# Mutating an antibody Fv against a Francisella helix-turn-helix protein

The target was a helix-turn-helix domain-containing protein from Francisella, and the binder was an antibody Fv. All structures and binding outcomes here were computed rather than measured.

Target sequence: MKSKTQMILEHLQRGDTLSTWEAIQLYKSTRLPAVVKVLSNRGYQIENISPSKNRFGVYRLIKSKNNQTQH

Starting design: VH: QVQLQQSGPGLVKPSQTLSLTCAISGDSISSVGTDSNWIRQSPSRGLEWLGRIRLFFFWTNDYALSVKSRITINPDTSKNQFSLQLNSVTPEDTAVYYCARHHRSLPGYYYIWGQGTLVTVSS VL: DIQMTQSPSSLSASVGDRVTITCRASQTVSFFLAWYQQKPGKAPKLLIYASDKLQSGVPSRFSGSGSGTDFTLTISSLQPEDFATYYCQQDYTGYTFGQGTKVEIK

In silico complex, binder last:
């Protein structure tokens, strides 16, 4: 069973944007900014491209792979 | 199975408004995580994205800078359609116009195009 | 506005050839690059999205690579049905297409 974080990561890895409202509707995730923080701590580069950041977030992954640390 | 069916006139006089409609079957215009786009193609400019609408709680429009002053894209939720209006057309707006939809989430991911509509702008 | 420049504008090739088409962006588009195939009288068909991901139903002889400004579409062994025009498209900033590359029978 995939976690909400994993489903959101897979969404972003397709090169698609994800809004805060869409994350609630599609993935039942009310805490998209927190998920983004978790993914960023794992090395994923995610930016908020919302035209109105005080109303909602719109996120996308800047790099499709391998921002995670390798030995 | 999602399909797009375009309709609208194929001949428009200069300075008038080009109007096209894209009807959706097998999915809803309001489905979460979808983009509804208009693209055109001409021999002189190739493929050119014109704009899209998306539902981010409220309807949000993105328009190409080249047409931003002349374009409107609207949803019609009762008819499950979306439309293109392009004002003040010139012969340089002659093109095949396509609608396209992109469903960005799984399950149910798709990216499909309508059949295309040749619109000629001529007196 | 990001300009997408394809090379070559056209090429002639034989069935079985390896074909490589490039696309260069005027500024970075990260991995937000797609490739389309178009045959006369038909809408474009998506082949590759996110630079290197193969769309469902597209033959594995098609592949994509690259990131940033330089991208490549490769057809490993050209088939008769692959004679078409190919377009790259970015949606990192705005949404723009390359001018196309026509692949013709030699």
């Amino acid at each position: 069973m995939k976690s909400k974080t994993q489903m959101i990561l897979e969404h972003l890895q397709r090169g698609d944007t994800l809004s805060t409202w869409e994350a609630i509707q599609l993935y039942k995730s009310t805490r998209l900014p927190a998920v983004v923080k978790v993914l960023s701590n794992r090395g994923y580069q995610i930016e908020n491209i919302s035209p109105s950041k005080n109303r909602f977030g719109v996120y996308r992954l800047i790099k499709s792979k391998n921002n995670q640390t390798q030995h | 199975q999602v399909q797009l069916q375009q309709s609208g006139p194929g001949l428009v006089k200069p300075s008038q408004t080009l109007s096209l409609t894209c009807a959706i079957s097998g999915d809803s215009i309001s489905s979460v995580g979808t983009d509804s786009n208009w693209i055109r193609q001409s021999p002189s400019r190739g493929l050119e994205w014109l704009g899209r609408i998306r539902l981010f709680f409220f309807w949000t429009n993105d328009y190409a800078l080249s047409v931003k002053s002349r374009i409107t894209i609207n949803p019609d939720t009762s008819k499950n359609q979306f439309s293109l209006q392009l004002n003040s057309v010139t012969p340089e707006d002659t093109a095949v116009y396509y609608c396209a939809r992109h469903h960005r989430s799984l399950p149910g991911y798709y990216y499909i195009w309508g059949q295309g509509t040749l619109v000629t702008v001529s007196s | 506005d990001i300009q997408m420049t394809q090379s070559p504008s056209s090429l002639s090739a034989s069935v079985g050839d390896r074909v490589t088409i490039t696309c260069r962006a005027s500024q970075t588009v990260s991995f937000f690059l797609a490739w389309y195939q178009q045959k006369p009288g038909k809408a474009p068909k998506l082949l590759i999205y996110a630079s290197d991901k193969l769309q469902s139903g597209v033959p594995s002889r098609f592949s994509g690579s690259g990131s940033g400004t330089d991208f490549t579409l490769t057809i490993s062994s050209l088939q008769p049905e692959d004679f078409a025009t190919y377009y790259c498209q970015q949606d990192y900033t705005g949404y723009t297409f390359g001018q196309g590359t026509k692949v013709e029978i030699k």

Binder residues carry H: for the heavy chain or L: for the light chain, and residues without a prefix belong to the target. Numbering runs sequentially along each chain rather than following an antibody scheme.

In the starting model, H:V32 of CDR-H1 lay against a target helix at W21, E22, Q25 and L26, while H:L55 and H:F57 of CDR-H2 also touched W21. From CDR-H3, H:R104 reached R14, D16 and T17 and formed a salt bridge with E22. H:Y109, L:Y49 and L:A50 gathered around R14. CDR-L1 covered G15 and the stretch from R60 to S64, and L:Y92 of CDR-L3 met R60. This design was the first lead.

Mutant 1. H:F58M, compared with the current lead, was predicted to preserve affinity. This CDR-H2 phenylalanine had only grazed R55, and methionine made no lasting contact. The ring apparently contributed little at the edge of the interface, and the mutation was not kept.

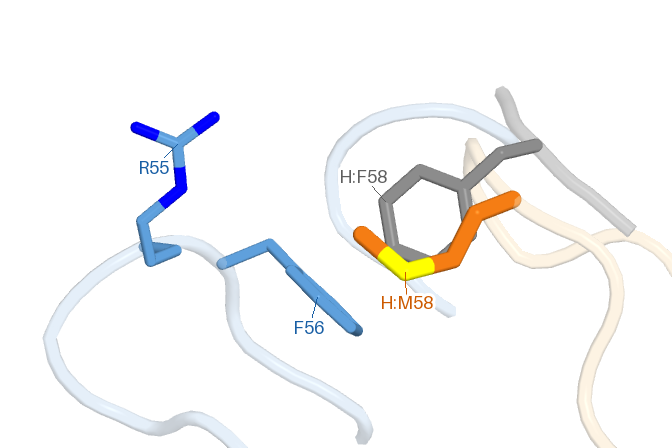
H:F58M near target R55 and F56, with the old side chain in gray, the new one in orange and target residues in blue. In every panel, a dashed line is a polar contact in that particular model; some don't hold up in repeat predictions, and the text doesn't count them.

Mutant 2. Predicted affinity for L:Y92M was essentially unaltered. Methionine lost the tyrosine's packing against R60 but retained the hydrogen bond from its own backbone. Meanwhile L:D91 gained a salt bridge and a backbone hydrogen bond to R60, and L:F32 reached I62. These gains by neighbors may have offset the loss, and the lead kept its tyrosine.

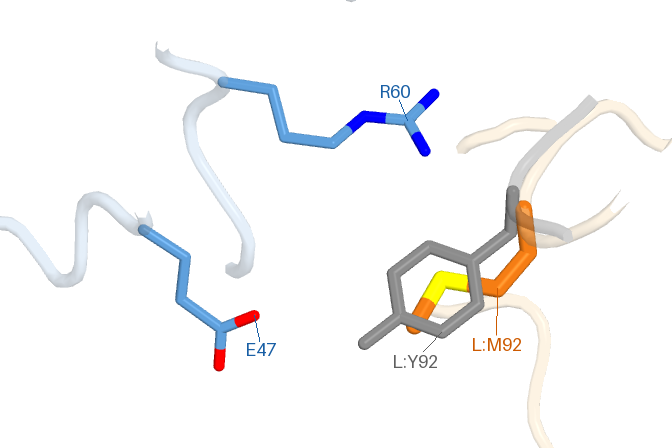
L:Y92M beside target E47 and R60.

Mutant 3. With H:L106P, predicted binding deteriorated sharply versus the current lead. The CDR-H3 leucine had merely brushed R14 and Y27, yet the mutant could not be placed reliably on the target and was dropped. Proline restricts the backbone and lacks an amide hydrogen, so it may have distorted the loop.

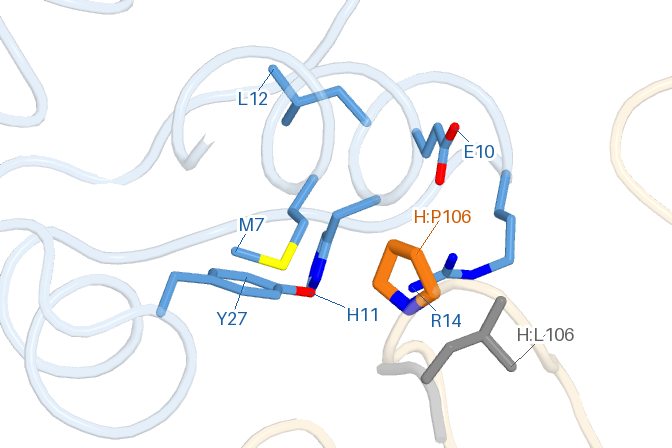
H:L106P overlaid on the earlier design's pose, near target H11, R14 and Y27.

Mutant 4. When H:L106T was introduced, the modelled complex was about as tight as before. Threonine gave up the faint contacts with R14 and Y27 at no evident cost, suggesting that proline's problem had been loop shape rather than the missing leucine. The lead was unchanged.

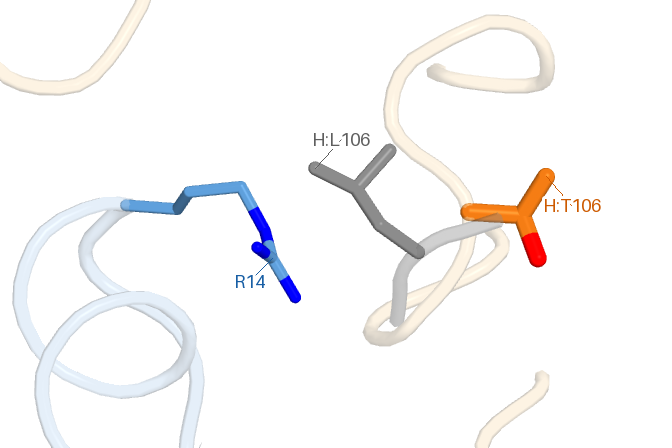
H:L106T beside target R14.

Mutant 5. The combination of H:H102L, H:Y109Q and L:Y92D was predicted to reduce affinity relative to the current lead. H:H102 had lightly touched D16, and the tyrosines had rested against R14 and R60, respectively. No dependable pose emerged, and the set was discarded. Aromatic rings pack well against arginine, so losing them may have hurt, but no single mutation could be blamed.

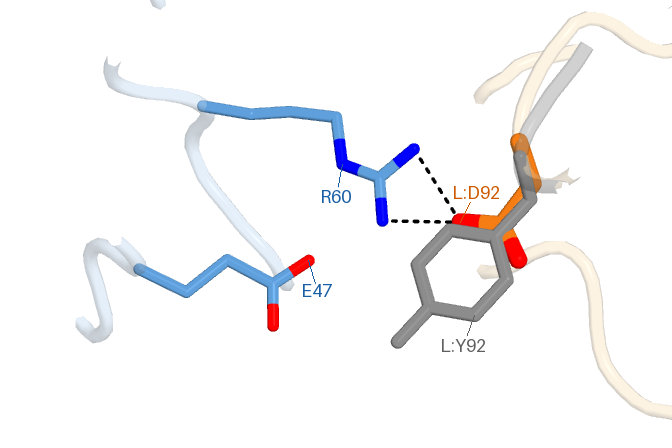
L:Y92D with target E47 and R60.

Mutant 6. Predicted affinity for H:R54K, H:R104S and L:S30D together was improved. H:R54 had hydrogen-bonded to T17, whereas H:K54 formed a salt bridge with E22. H:S104 lost arginine's links to E22 and T17 but kept its backbone hydrogen bond to R14 and its packing against D16. E22 had thus changed positive partners.

In CDR-L1, L:S30 had hydrogen-bonded to the backbone of I62. L:D30 instead lay along I62, K63 and S64, bonding to the backbones of the latter two and to the S64 side chain, as suits a carboxylate facing a loop's hydrogen-bond donors. Elsewhere, H:F56 lost contact with E22, and L:F31 with S64. The credit could not be divided, and all three mutations entered the new lead.

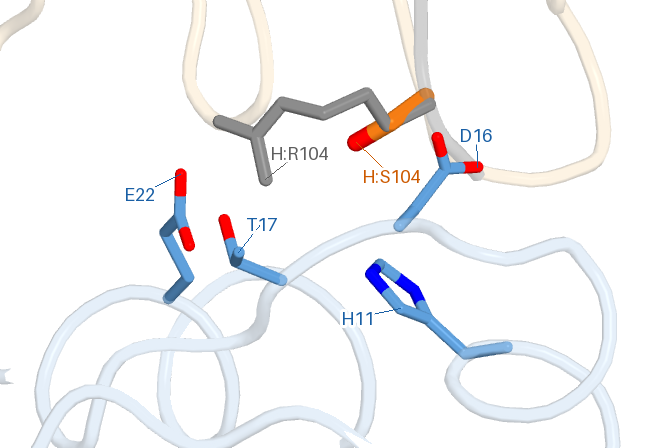
H:R104S among target H11, D16, T17 and E22.

Mutant 7. With H:L106P in this new background, computed binding fell far below that of the current lead. Leucine now rested against R14, while the proline mutant again had no trustworthy placement and was rejected. The repeat strengthened the inference that this loop could not accommodate proline here.

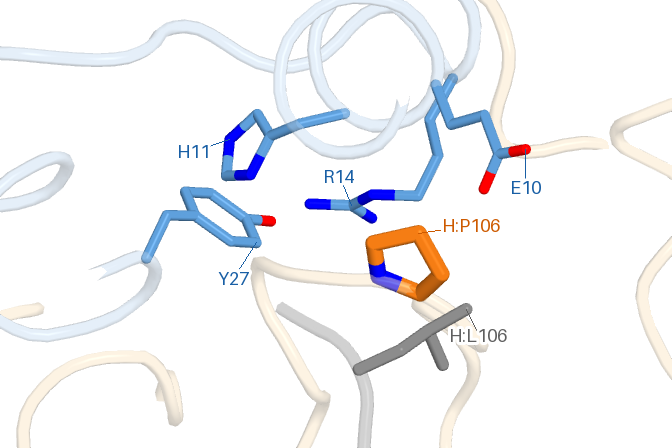
H:L106P near target E10, H11, R14 and Y27.

Mutant 8. When H:V32P, H:K54R and L:F32L were introduced, the predicted complex was much weaker. The lead had used H:V32 against the helix, H:K54 against E22, and L:F32 against G15 and R60. The mutant's contacts were too uncertain to read, so the loss could have arisen at any of these sites. None of the mutations was kept.

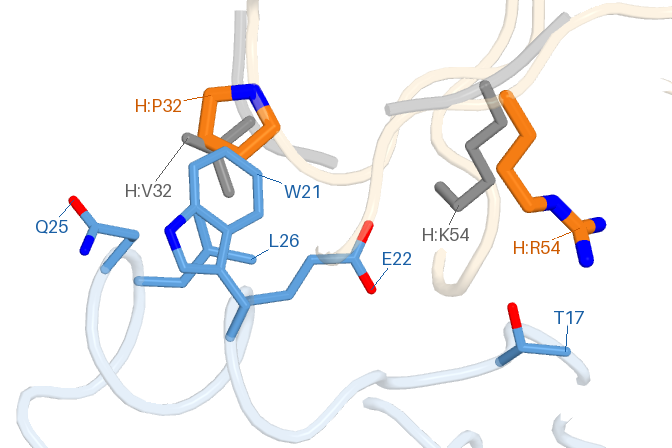
H:V32P and H:K54R overlaid on the earlier design's pose, with target T17, W21, E22, Q25 and L26.

Mutant 9. Together, H:V32M, H:S105V and L:D30Y were predicted to reduce affinity greatly compared with the current lead. H:V32 and H:S105 had both touched L26, and L:D30 had bonded to K63 and S64. Crowding at the helix and loss of the carboxylate were both plausible causes, but there was no reliable structure to check. The lead stood.

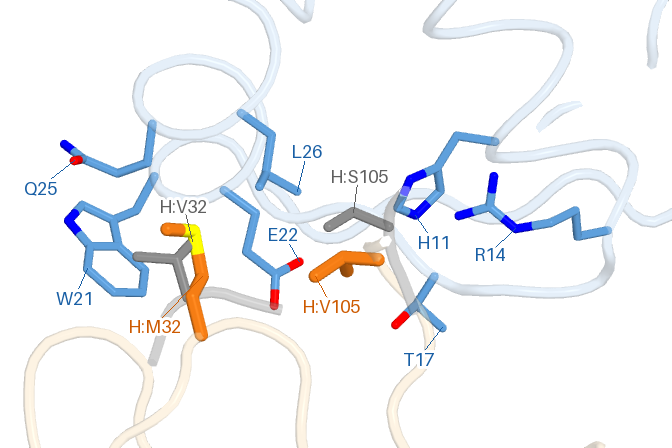
H:V32M and H:S105V near target R14, W21, E22, Q25 and L26.

Mutant 10. Computed affinity for H:F56L was improved. This CDR-H2 phenylalanine had leaned on S19, whereas leucine lay against E22, the partner of H:K54. The smaller, branched side chain may have fitted better along the glutamate's nonpolar stem. H:F56L was carried forward.

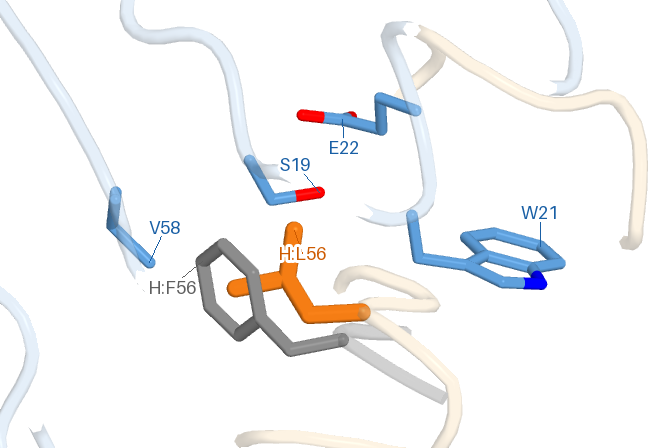
H:F56L with target S19, W21, E22 and V58.

Mutant 11. With H:L55Y, H:S104T and L:G94L, modelled binding deteriorated steeply versus the current lead. H:L55 had contacted W21, H:S104 had engaged R14 and D16, and L:G94 had made no stable contact. Each mutation added bulk, which might have caused crowding, but the mutant's pose was too doubtful to confirm this. The set was dropped.

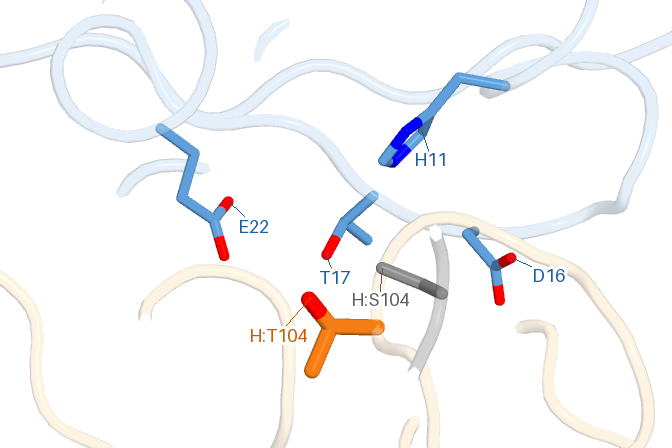
H:S104T overlaid on the earlier design's pose, among target H11, D16, T17 and E22.

Mutant 12. When L:F32Y was introduced, the predicted complex was tighter. The CDR-L1 ring stayed against G15 and R60, and the residue gained a hydrogen bond to the backbone of L61. L:Y92 also picked up contact with I62. Tyrosine's hydroxyl probably supplied a polar anchor without sacrificing the existing fit, and this mutant became the lead.

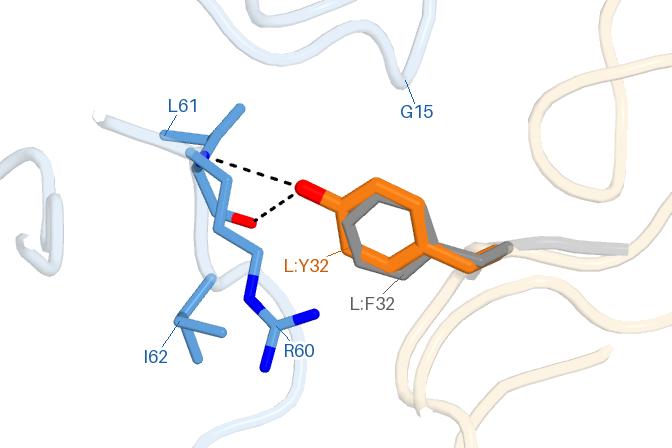
L:F32Y beside target G15, R60, L61 and I62.

Mutant 13. L:Y32L, compared with the current lead, was predicted to reduce affinity. Leucine still touched G15 but lost both R60 and the hydrogen bond to L61, and L:Y92 no longer met I62. Hydrophobicity alone seemed insufficient without tyrosine's reach and hydroxyl, so L:Y32 stayed.

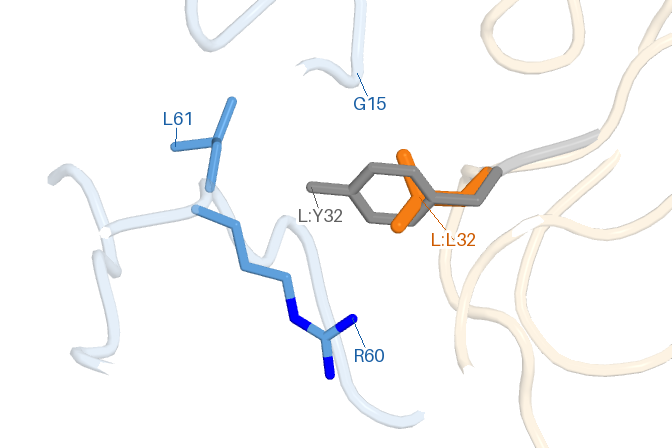
L:Y32L beside target G15, R60 and L61.

Mutant 14. Predicted affinity for H:V32R was severely compromised. Valine had nestled among W21, E22, Q25 and L26, while the arginine mutant found no convincing binding mode. Despite the negative charge of E22 nearby, a long, charged side chain appeared ill suited to this patch. Valine was retained.

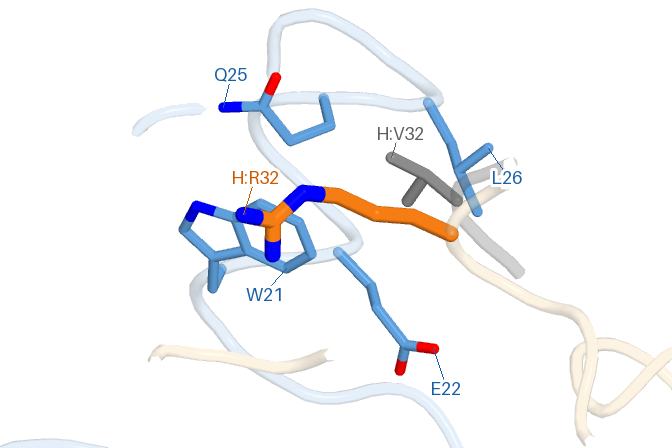
H:V32R overlaid on the earlier design's pose, with target W21, E22, Q25 and L26.

Mutant 15. With L:Y92T, predicted binding dropped far below that of the current lead. The backbone hydrogen bond to R60 survived, but packing against R60 and I62 disappeared. Methionine had also lost R60 packing without penalty, though in an earlier background and with new contacts from its neighbors. Threonine brought no such compensation, which may explain the difference, and it was not kept.

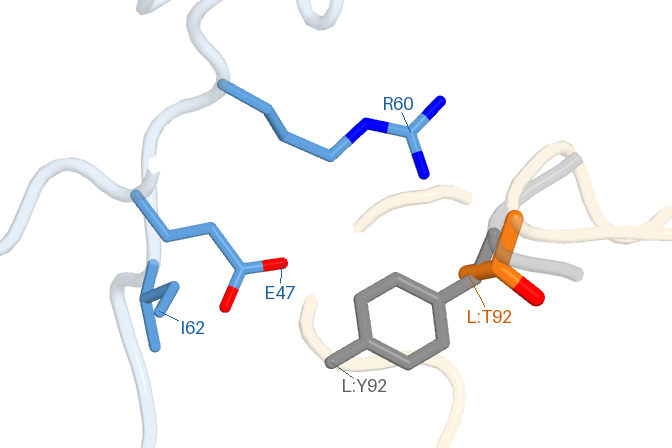
L:Y92T near target E47, R60 and I62.

Mutant 16. When L:Y92E was introduced, the computed complex was much weaker. Tyrosine had lain against R60 and I62, and the glutamate mutant could not be positioned with confidence. An acid might seem a natural partner for R60, but lost packing or repulsion from nearby E47 may have outweighed any attraction. The lead was unchanged.

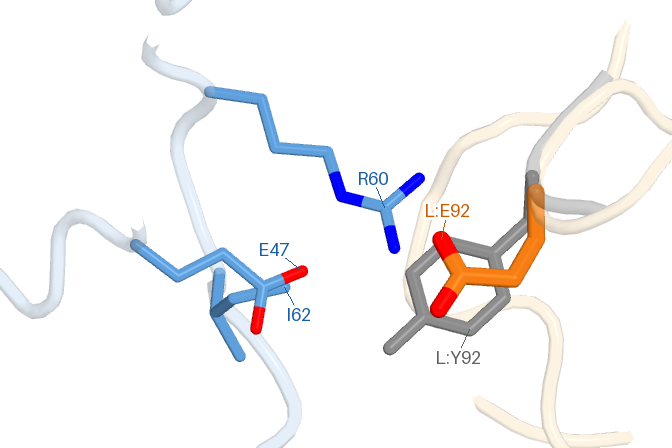
L:Y92E overlaid on the earlier design's pose, near target E47, R60 and I62.

Mutant 17. L:A50Y was predicted to reduce affinity greatly relative to the current lead. This CDR-L2 alanine had sat against R14, as had L:Y49 and H:Y109. The mutant gave no reliable pose, perhaps because there was no room for another ring, and alanine stayed.

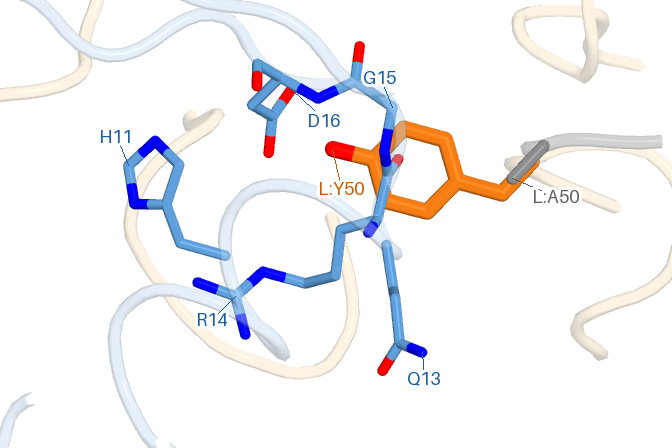
L:A50Y overlaid on the earlier design's pose, with target Q13, R14, G15 and D16.

Mutant 18. Expected affinity for H:F57L, L:F31Y and L:K53W together was severely compromised. H:F57 had contacted W21, L:F31 had covered G15, L61 and K63, and L:K53 had only skimmed Q13. The new arrangement was uncertain, so contacts could not explain the loss or assign it to one mutation. The set was rejected.

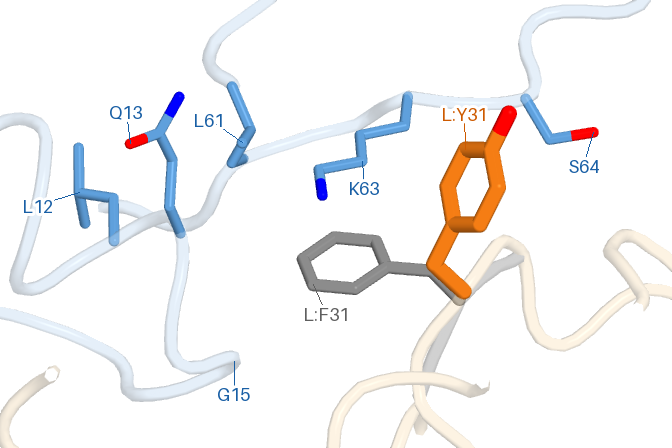
L:F31Y near target G15, L61, K63 and S64.

The best design overall was mutant 12, which carried H:R54K, H:F56L, H:R104S, L:S30D and L:F32Y. It was predicted to bind far better than the starting design, although its interface was modelled with only moderate confidence.

Final design: VH: QVQLQQSGPGLVKPSQTLSLTCAISGDSISSVGTDSNWIRQSPSRGLEWLGRIKLLFFWTNDYALSVKSRITINPDTSKNQFSLQLNSVTPEDTAVYYCARHHSSLPGYYYIWGQGTLVTVSS VL: DIQMTQSPSSLSASVGDRVTITCRASQTVDFYLAWYQQKPGKAPKLLIYASDKLQSGVPSRFSGSGSGTDFTLTISSLQPEDFATYYCQQDYTGYTFGQGTKVEIK

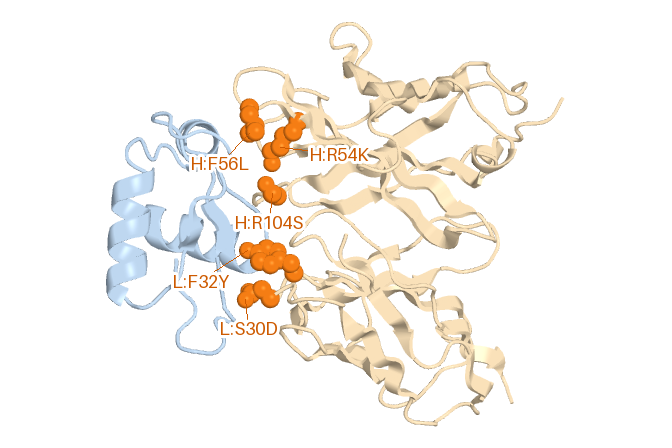
The whole final complex, with the target in pale blue, the binder in pale orange and the side chains that differ from the start as orange spheres.

Along the target helix, the predictions favored compact, nonpolar H:V32, with H:L55 and H:F57 against W21 and leucine rather than phenylalanine at H:56. The best design paired E22 with H:K54 and used a small serine at H:104 beside R14 and D16. Around R14, it kept a small residue at L:50 alongside the rings of L:Y49 and H:Y109.

From R60 to S64, the predictions favored tyrosine at L:32 for both packing and a hydrogen bond to the target backbone. They also supported tyrosine at L:92, where methionine was the only replacement tolerated among those tried. L:D30 offered hydrogen-bond acceptors to the loop, though its benefit was seen only together with H:K54 and H:S104.

The clearest things to avoid, by these predictions, were proline at H:106, arginine at H:32, a bulky ring at L:50, leucine in place of L:Y32, and threonine or glutamate at L:92.